# Designing a Minibinder for an HPr Family Phosphocarrier Protein

## The target and its site

The target is an HPr family phosphocarrier protein from Eubacteriales; the sequence shown may be one domain of it. HPr proteins relay phosphate during bacterial sugar uptake.

Target sequence: MKDFEYTVQDQLGIHARPAGQIAKLAKAHPDCEISFAKIGGSKTANAARVMALMSLGAKPGDVLHITVEGANEESVTTAMQELLNNEKL

The binder is an 89-residue minibinder.

Starting binder sequence: EFEILKEFESGSFNYKKAKKFLKAVKKSKSDKKLLKKFLKAFDDVDEKTLEKLAKKLVKRHGKEAASFIKILFNSGEFVKVLSGIKALQ

The site combines two target helices with nearby loops. Ala16, Gly20, Val50, Met51 and Met54 offer a largely apolar surface, while Arg17, Lys24, Lys27 and Arg49 make its surroundings positively charged. In the starting model, binder Phe42 covers Ala16, Val50, Met51 and Met54, binder Asp43 pairs with Arg49, and binder Phe78 rests on Met51, Met54 and Ser55.

Every structure and every outcome below is calculated; none comes from an experiment. Each trial modifies the parent, meaning the best design so far, and its replacements are kept only if the prediction improves.

## Trial 1: tyrosine in place of Leu72

With tyrosine in place of Leu72, in binder helix 4, the design is less likely to bind, by the model, and the parent stays. Leu72 only grazes target Met54. The tyrosine cannot be placed reliably, so the contacts do not explain the drop; its bulkier, more polar side chain may simply suit this spot poorly.

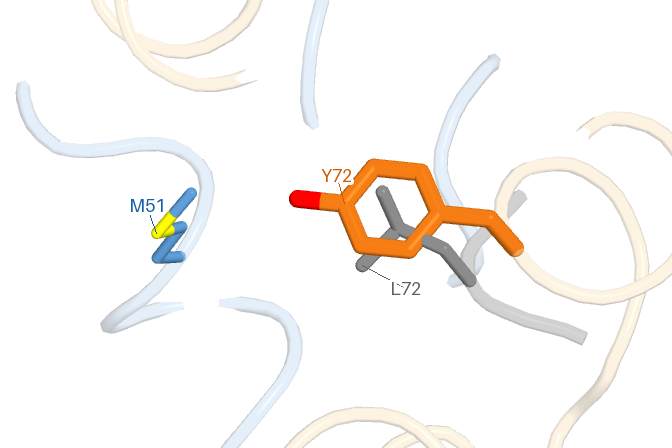
Binder residue 72 as leucine (gray) and as tyrosine (orange), with target Met51 in blue. Here and below, any dashes link polar atoms that lie close in one sampled model; the text follows the consensus of the predictions, so the two can differ.

## Trial 2: arginine in place of Lys36, leucine in place of Phe73, isoleucine in place of Leu88

This triple replacement comes out ahead in the prediction and becomes the parent. Only residue 73, in helix 4, touches the target: leucine still rests on Ala16 but lacks phenylalanine's backbone-to-backbone hydrogen bond there. Residues 36 and 88 have no steady target contact before or after. The contacts therefore do not explain the gain, and it cannot be assigned to any one replacement.

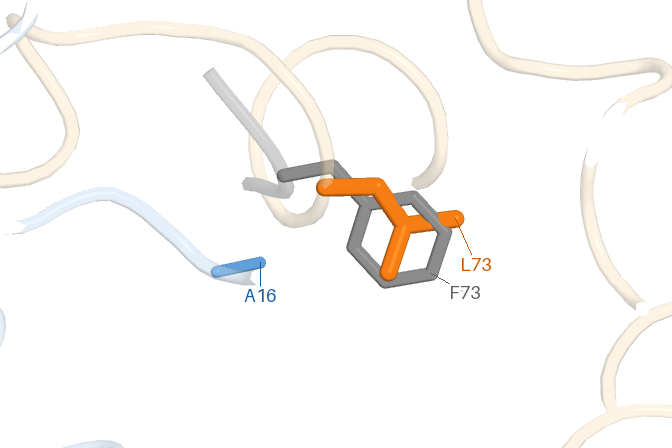
Leucine in place of Phe73, beside target Ala16.

## Trial 3: valine in place of Phe2 and of Leu82

Valine at both positions leaves the design behind its parent in the prediction, so neither replacement is kept. Phe2, in the binder's first loop, covers target Ala16 and Gly20; Val2 holds neither, probably because it is too small. Binder Glu1 also loses its contact with Gln21. At residue 82, in helix 5, both side chains merely brush Ser55.

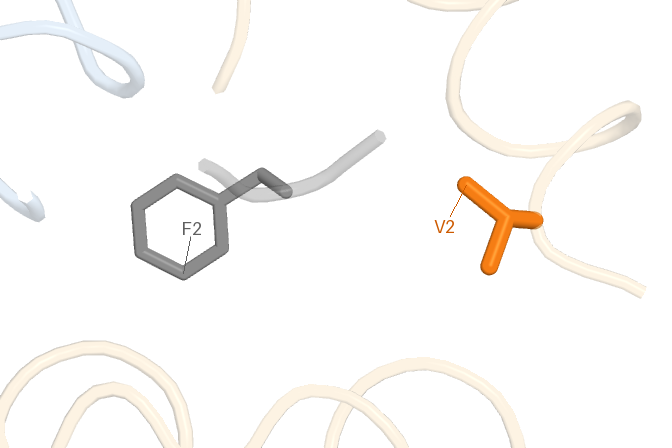
Valine in place of Phe2, the old binder laid onto the new pose, with no target residue close enough to be drawn.

## Trial 4: tyrosine in place of Phe78, methionine in place of Val79

By the model, this pair in helix 5 is far more likely to bind, and both replacements enter the parent. Phe78 sits on target Met51, Met54 and Ser55. Tyr78 instead meets Ile14, His15 and Met54, and its side chain hydrogen-bonds to the backbone of Ile14, something phenylalanine cannot do. Met79 keeps valine's contact with Ser55. Elsewhere, Asp43 gains a backbone-to-backbone hydrogen bond with Val50, and Leu82 now reaches Met54. The polar hydroxyl plausibly helps, but the two replacements are not yet separated.

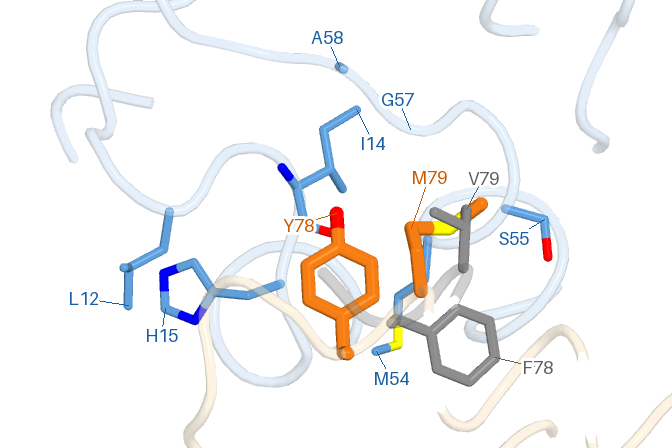
Tyrosine in place of Phe78 and methionine in place of Val79, near target Leu12, Ile14, His15, Met54, Ser55, Gly57 and Ala58.

## Trial 5: histidine in place of Phe42 and of Leu82, phenylalanine in place of Tyr78

The three replacements together fall far behind in the prediction, and the parent is retained. His42, in helix 2, touches the same four target residues as Phe42, but histidine is more polar, which may suit this apolar patch less well. Phe78 gives up the hydrogen bond to Ile14, and His82 loses Met54. The whole pose shifts too, so the blame cannot be divided.

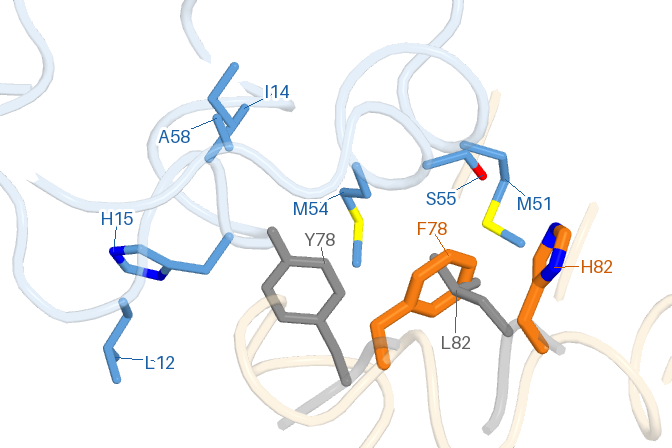
Phenylalanine in place of Tyr78 and histidine in place of Leu82, near target Leu12, Ile14, His15, Met51, Met54, Ser55 and Ala58.

## Trial 6: serine in place of Asp43, glycine in place of Val45

Here the variant is much less likely to bind, by the model, and is dropped. In the parent, Asp43 lies at the end of helix 2 against target Arg49 and Met51, and its side chain hydrogen-bonds to the backbone of Val50 and Met51. Val45, in the loop that follows, rests on Lys24. Neither new residue can be placed reliably. Serine lacks aspartate's negative charge and glycine has no side chain, so either could contribute.

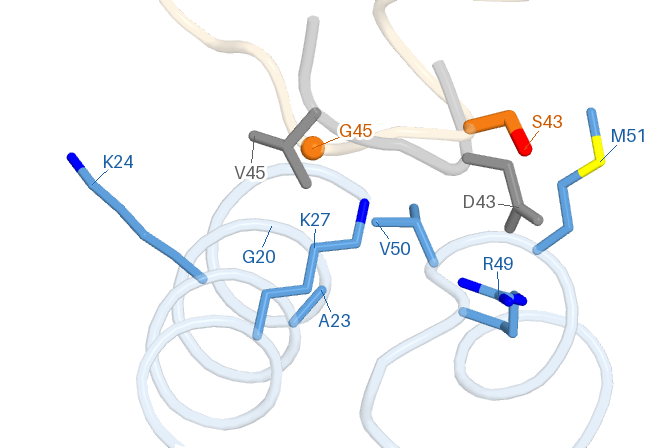
Serine in place of Asp43 and glycine in place of Val45, near target Gly20, Ala23, Lys24, Lys27, Arg49, Val50 and Met51.

## Trial 7: tyrosine in place of Phe42 and of Asp43

Two neighboring tyrosines put the design far behind in the prediction, leaving the parent unchanged. They replace the ring that covers Ala16, Val50, Met51 and Met54 and the acid that holds the Val50–Met51 backbone. The model settles on no dependable position for either one. Losing the negative charge beside Arg49 is a likely part of the cost, though the pair cannot be untangled.

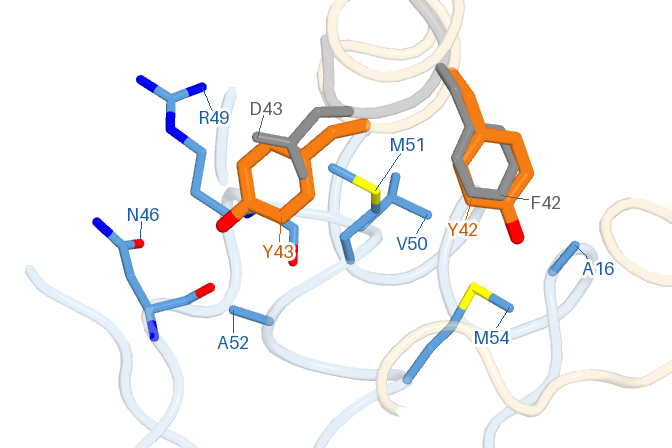
Tyrosine in place of Phe42 and Asp43, laid onto the earlier pose, near target Ala16, Asn46, Arg49, Val50, Met51, Ala52 and Met54.

## Trial 8: tyrosine in place of Phe42, glutamine in place of Asp43, valine in place of Leu73

This combination is also far less likely to bind, by the model, and is not carried forward. Glutamine can still hydrogen-bond but carries no charge, so it may not replace aspartate near Arg49. Leu73 only grazes Ala16 in the parent. None of the three new side chains is placed with confidence, so their separate effects stay unknown.

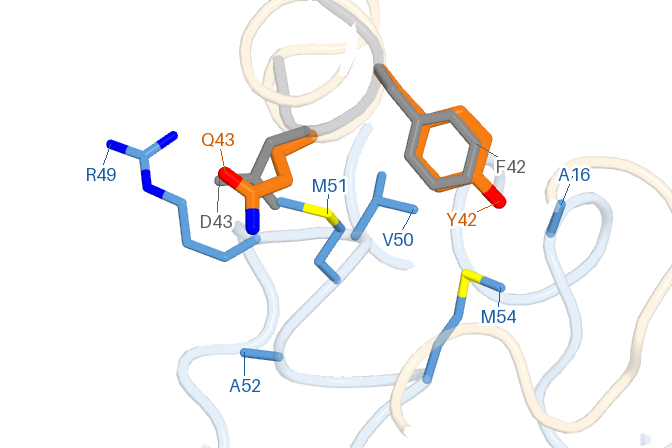
Tyrosine in place of Phe42 and glutamine in place of Asp43, laid onto the earlier pose, near target Ala16, Arg49, Val50, Met51, Ala52 and Met54.

## Trial 9: proline in place of Glu1

Proline at the first position comes out ahead in the prediction, and the design carrying it is the new parent. Glu1 only skims target Arg17, Gly20, Gln21 and Lys24, despite a charge that should suit the two basic residues. Pro1 settles more firmly on Gly20, Gln21 and Lys24. Its compact, less polar side chain may make better use of this surface.

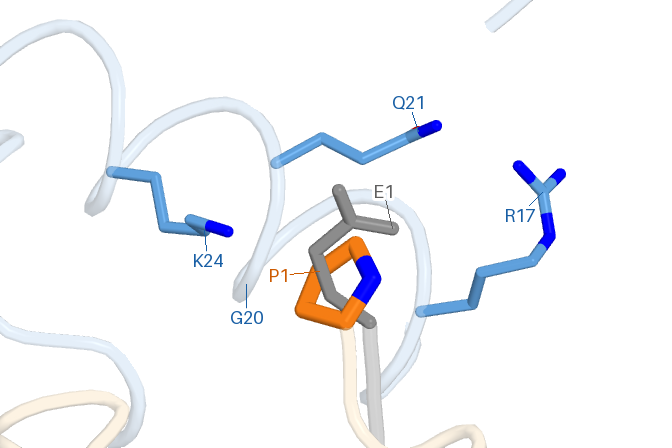
Proline in place of Glu1, beside target Arg17, Gly20, Gln21 and Lys24.

## Trial 10: phenylalanine in place of Tyr78

On its own, this replacement makes the design less likely to bind, by the model, and Tyr78 stays. In the current parent, the Tyr78 side chain hydrogen-bonds to the backbone of both Ile14 and Met54 and packs against Ile14, His15 and Met54. Phe78 keeps only Met54, and Leu82 lets go of that same residue. Since the two side chains differ only by a hydroxyl, that group appears to matter here.

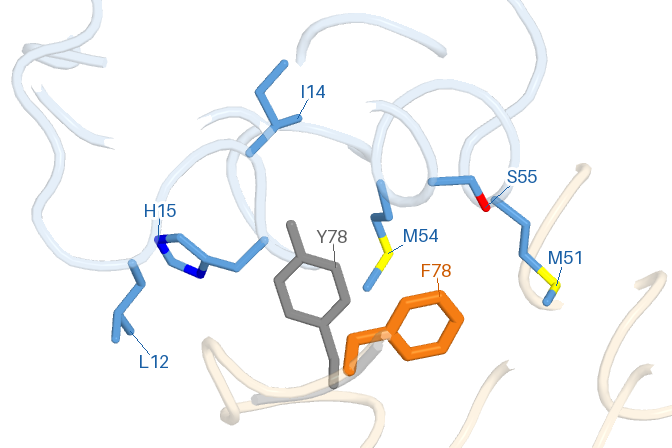
Phenylalanine in place of Tyr78, near target Leu12, Ile14, His15, Met51, Met54 and Ser55.

## Trial 11: valine in place of Phe42, leucine in place of Tyr78

Trading both aromatic residues for aliphatic ones sends the design far behind in the prediction; the parent stands. Val42 still meets Val50 and Met51 but no longer reaches Ala16 or Met54, as its smaller size would suggest. Leu78 keeps Met54 and forms no hydrogen bond. New contacts from Leu72 and Leu73 do not make up for this.

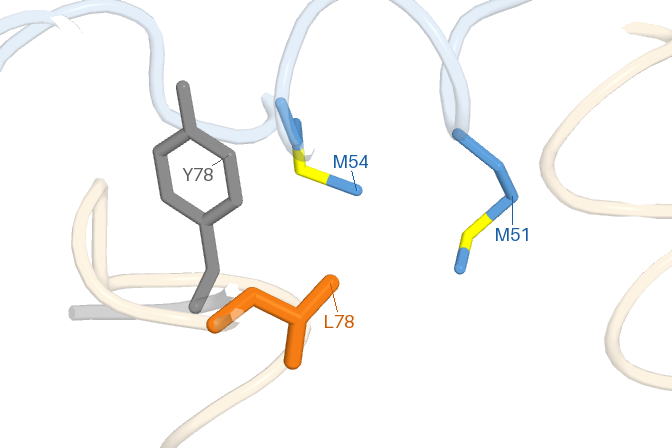
Leucine in place of Tyr78, the old binder laid onto the new pose, with target Met51 and Met54.

## Trial 12: tyrosine in place of Phe2, proline in place of Leu39

The pair is much less likely to bind, by the model, and is set aside. Tyr2 only brushes Arg17 and Gly20, where Phe2 covers Ala16 and Gly20. Pro39 still touches Met51, but proline commonly disrupts helices, and residue 39 lies in helix 2. Phe42 loses Met54, and Asp44 loses its salt bridge with Lys27, which may reflect such a disturbance.

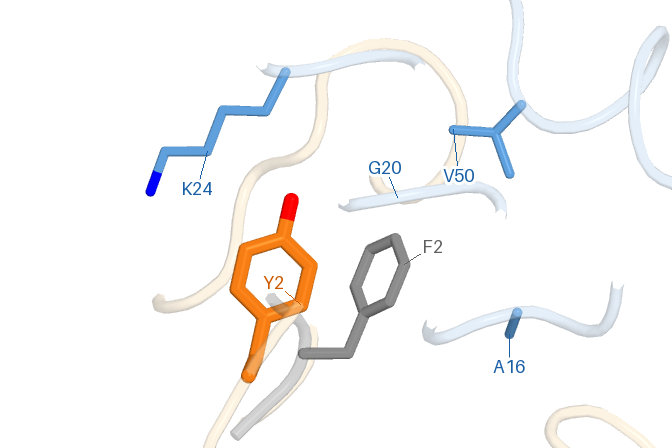
Tyrosine in place of Phe2, near target Ala16, Gly20, Lys24 and Val50.

## Trial 13: tyrosine in place of Phe2, threonine in place of Gly76, tyrosine in place of Met79

Far behind its parent in the prediction, this triple variant is rejected. Tyr2 now keeps Ala16 and Gly20, and Thr76 gains a firmer hold on Leu12. Tyr79, however, loses Ser55, and Tyr78 no longer packs against Ile14. The bulkier ring at residue 79 may be a poor fit, but the trial does not isolate it.

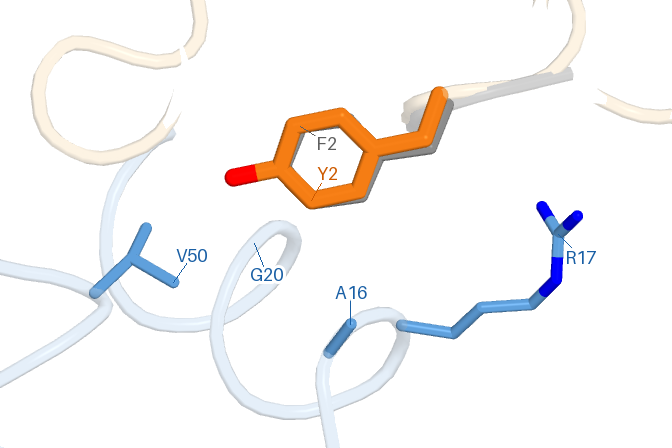
Tyrosine in place of Phe2, near target Ala16, Arg17, Gly20 and Val50.

## Trial 14: lysine in place of Glu47, arginine in place of Leu82

Two added positive charges make the design far less likely to bind, by the model, and the parent remains. Lys47, in helix 3, comes near target Lys24, and Arg82 comes near target Lys43. Arg82 gains a hydrogen bond to Ser55 but gives up Met54, while Tyr78 loses Ile14. Repulsion between like charges probably contributes.

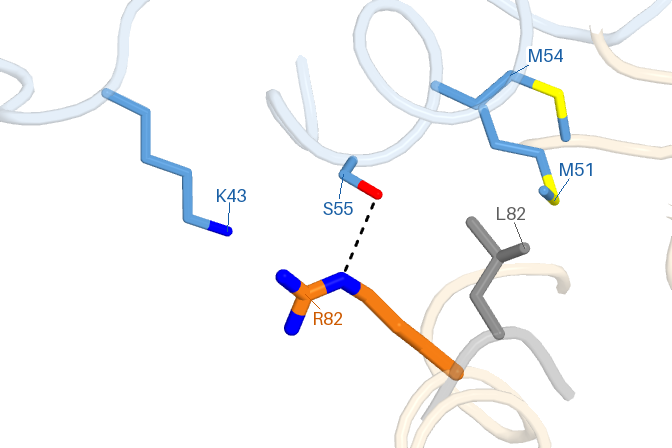
Arginine in place of Leu82, near target Lys43, Met51, Met54 and Ser55.

## Trial 15: tyrosine in place of Phe2, phenylalanine in place of Asp44 and of Tyr78

This trio comes out behind in the prediction and is not kept. Tyr2 preserves the contacts of Phe2. Phe44 rests on Arg49 but cannot form aspartate's salt bridge with Lys27. Phe78 again lacks the hydrogen bonds to Ile14 and Met54, a change already unfavorable alone in Trial 10; what the other two add is unclear.

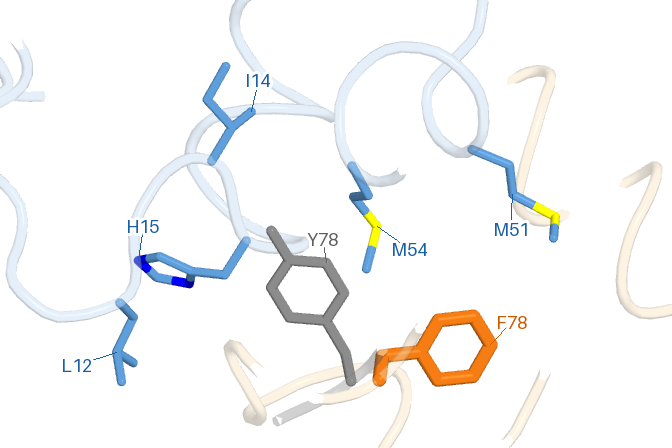
Phenylalanine in place of Tyr78, near target Leu12, Ile14, His15, Met51 and Met54.

## Trial 16: leucine in place of Phe42, phenylalanine in place of Tyr78, tyrosine in place of Met79

By the model, binding becomes far less likely with these three replacements, and the parent holds. Leu42 retains Val50 and Met51 but loses Ala16 and Met54, consistent with a side chain that lacks the broad ring. Phe78 forms no hydrogen bond, and Tyr79 has no steady target contact. The shares of the loss cannot be separated.

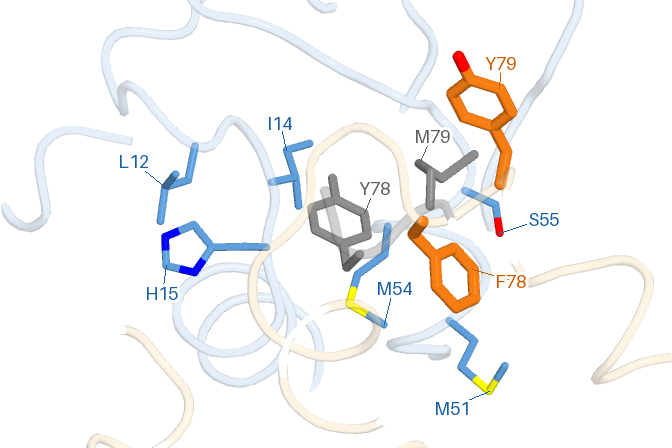
Phenylalanine in place of Tyr78 and tyrosine in place of Met79, near target Leu12, Ile14, His15, Met51, Met54 and Ser55.

## Trial 17: tryptophan in place of Leu72

The single tryptophan drops the design far behind in the prediction, so Leu72 is retained. Trp72 actually packs more firmly on Met51 and Met54 than leucine does. Yet Asp43 loses its backbone bond with Val50, Asp44 its salt bridge with Lys27, and Leu82 its contact with Met54. The large side chain probably crowds the interface around it.

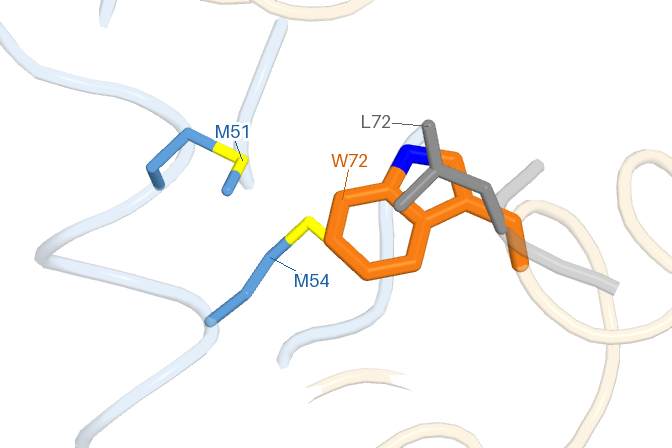
Tryptophan in place of Leu72, beside target Met51 and Met54.

## Trial 18: proline in place of Phe2, asparagine in place of Glu3, lysine in place of Glu9

These loop replacements leave the design less likely to bind, by the model, and none is adopted. Pro2 loses Ala16 and Gly20, perhaps for want of an aromatic ring, and neighboring Pro1 loses Gly20 and Gln21. Residues 3 and 9 make no steady target contact before or after, so their part is unknown.

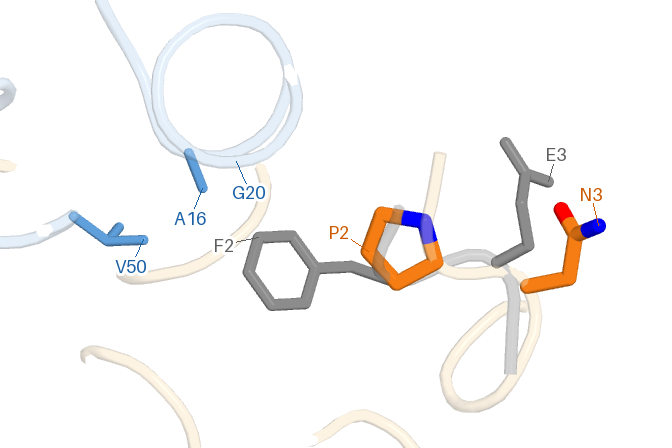
Proline in place of Phe2 and asparagine in place of Glu3, near target Ala16, Gly20 and Val50.

## The final design

The parent left standing is the one from Trial 9, predicted to be far more likely to bind than the starting design. It carries Pro1, Arg36, Leu73, Tyr78, Met79 and Ile88.

Final binder sequence: PFEILKEFESGSFNYKKAKKFLKAVKKSKSDKKLLRKFLKAFDDVDEKTLEKLAKKLVKRHGKEAASFIKILLNSGEYMKVLSGIKAIQ

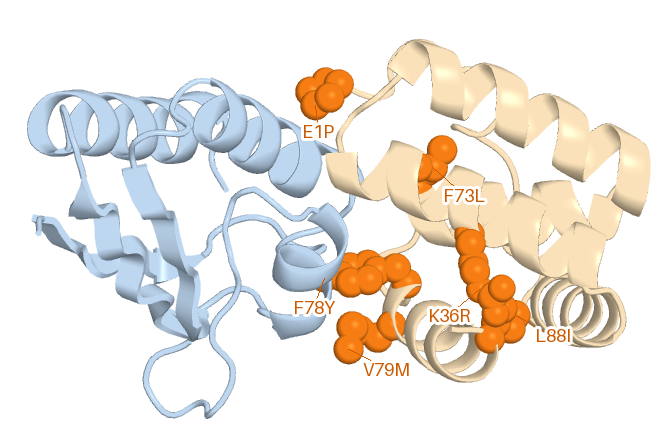
The whole final complex, target in pale blue and binder in pale orange, with side chains that differ from the start as orange spheres.

## What this target wants from a binder

The predictions favor an apolar aromatic core with hydrogen bonds at its edges. The clearest evidence is at residue 78: tyrosine reaches the backbone of Ile14 and Met54, and phenylalanine alone is worse. Residue 42 seems to want phenylalanine against Ala16, Val50, Met51 and Met54; histidine, tyrosine, valine and leucine all appear in losing variants, though always with other changes.

Aspartate at 43 is favored beside Arg49 and the Val50–Met51 backbone, since serine, tyrosine and glutamine all accompany large losses. Asp44, facing Lys27, is probably worth keeping too. In the first loop, proline at 1 is supported by a direct comparison, while phenylalanine at 2 is the safer choice over valine, tyrosine or proline, none of which was tested alone.

Leucine is best kept at 72, where tyrosine and tryptophan each fail alone in the prediction, and at 82, where smaller or polar substitutes appear only in losing combinations. Met79 is a reasonable partner for Ser55, but its own contribution is unproven.

What to avoid, on this evidence, is added positive charge near the target's lysines, proline within helix 2, and oversized side chains at 72. A new contact is no guarantee of a better prediction: Trp72 gains some while the contacts around it fall away.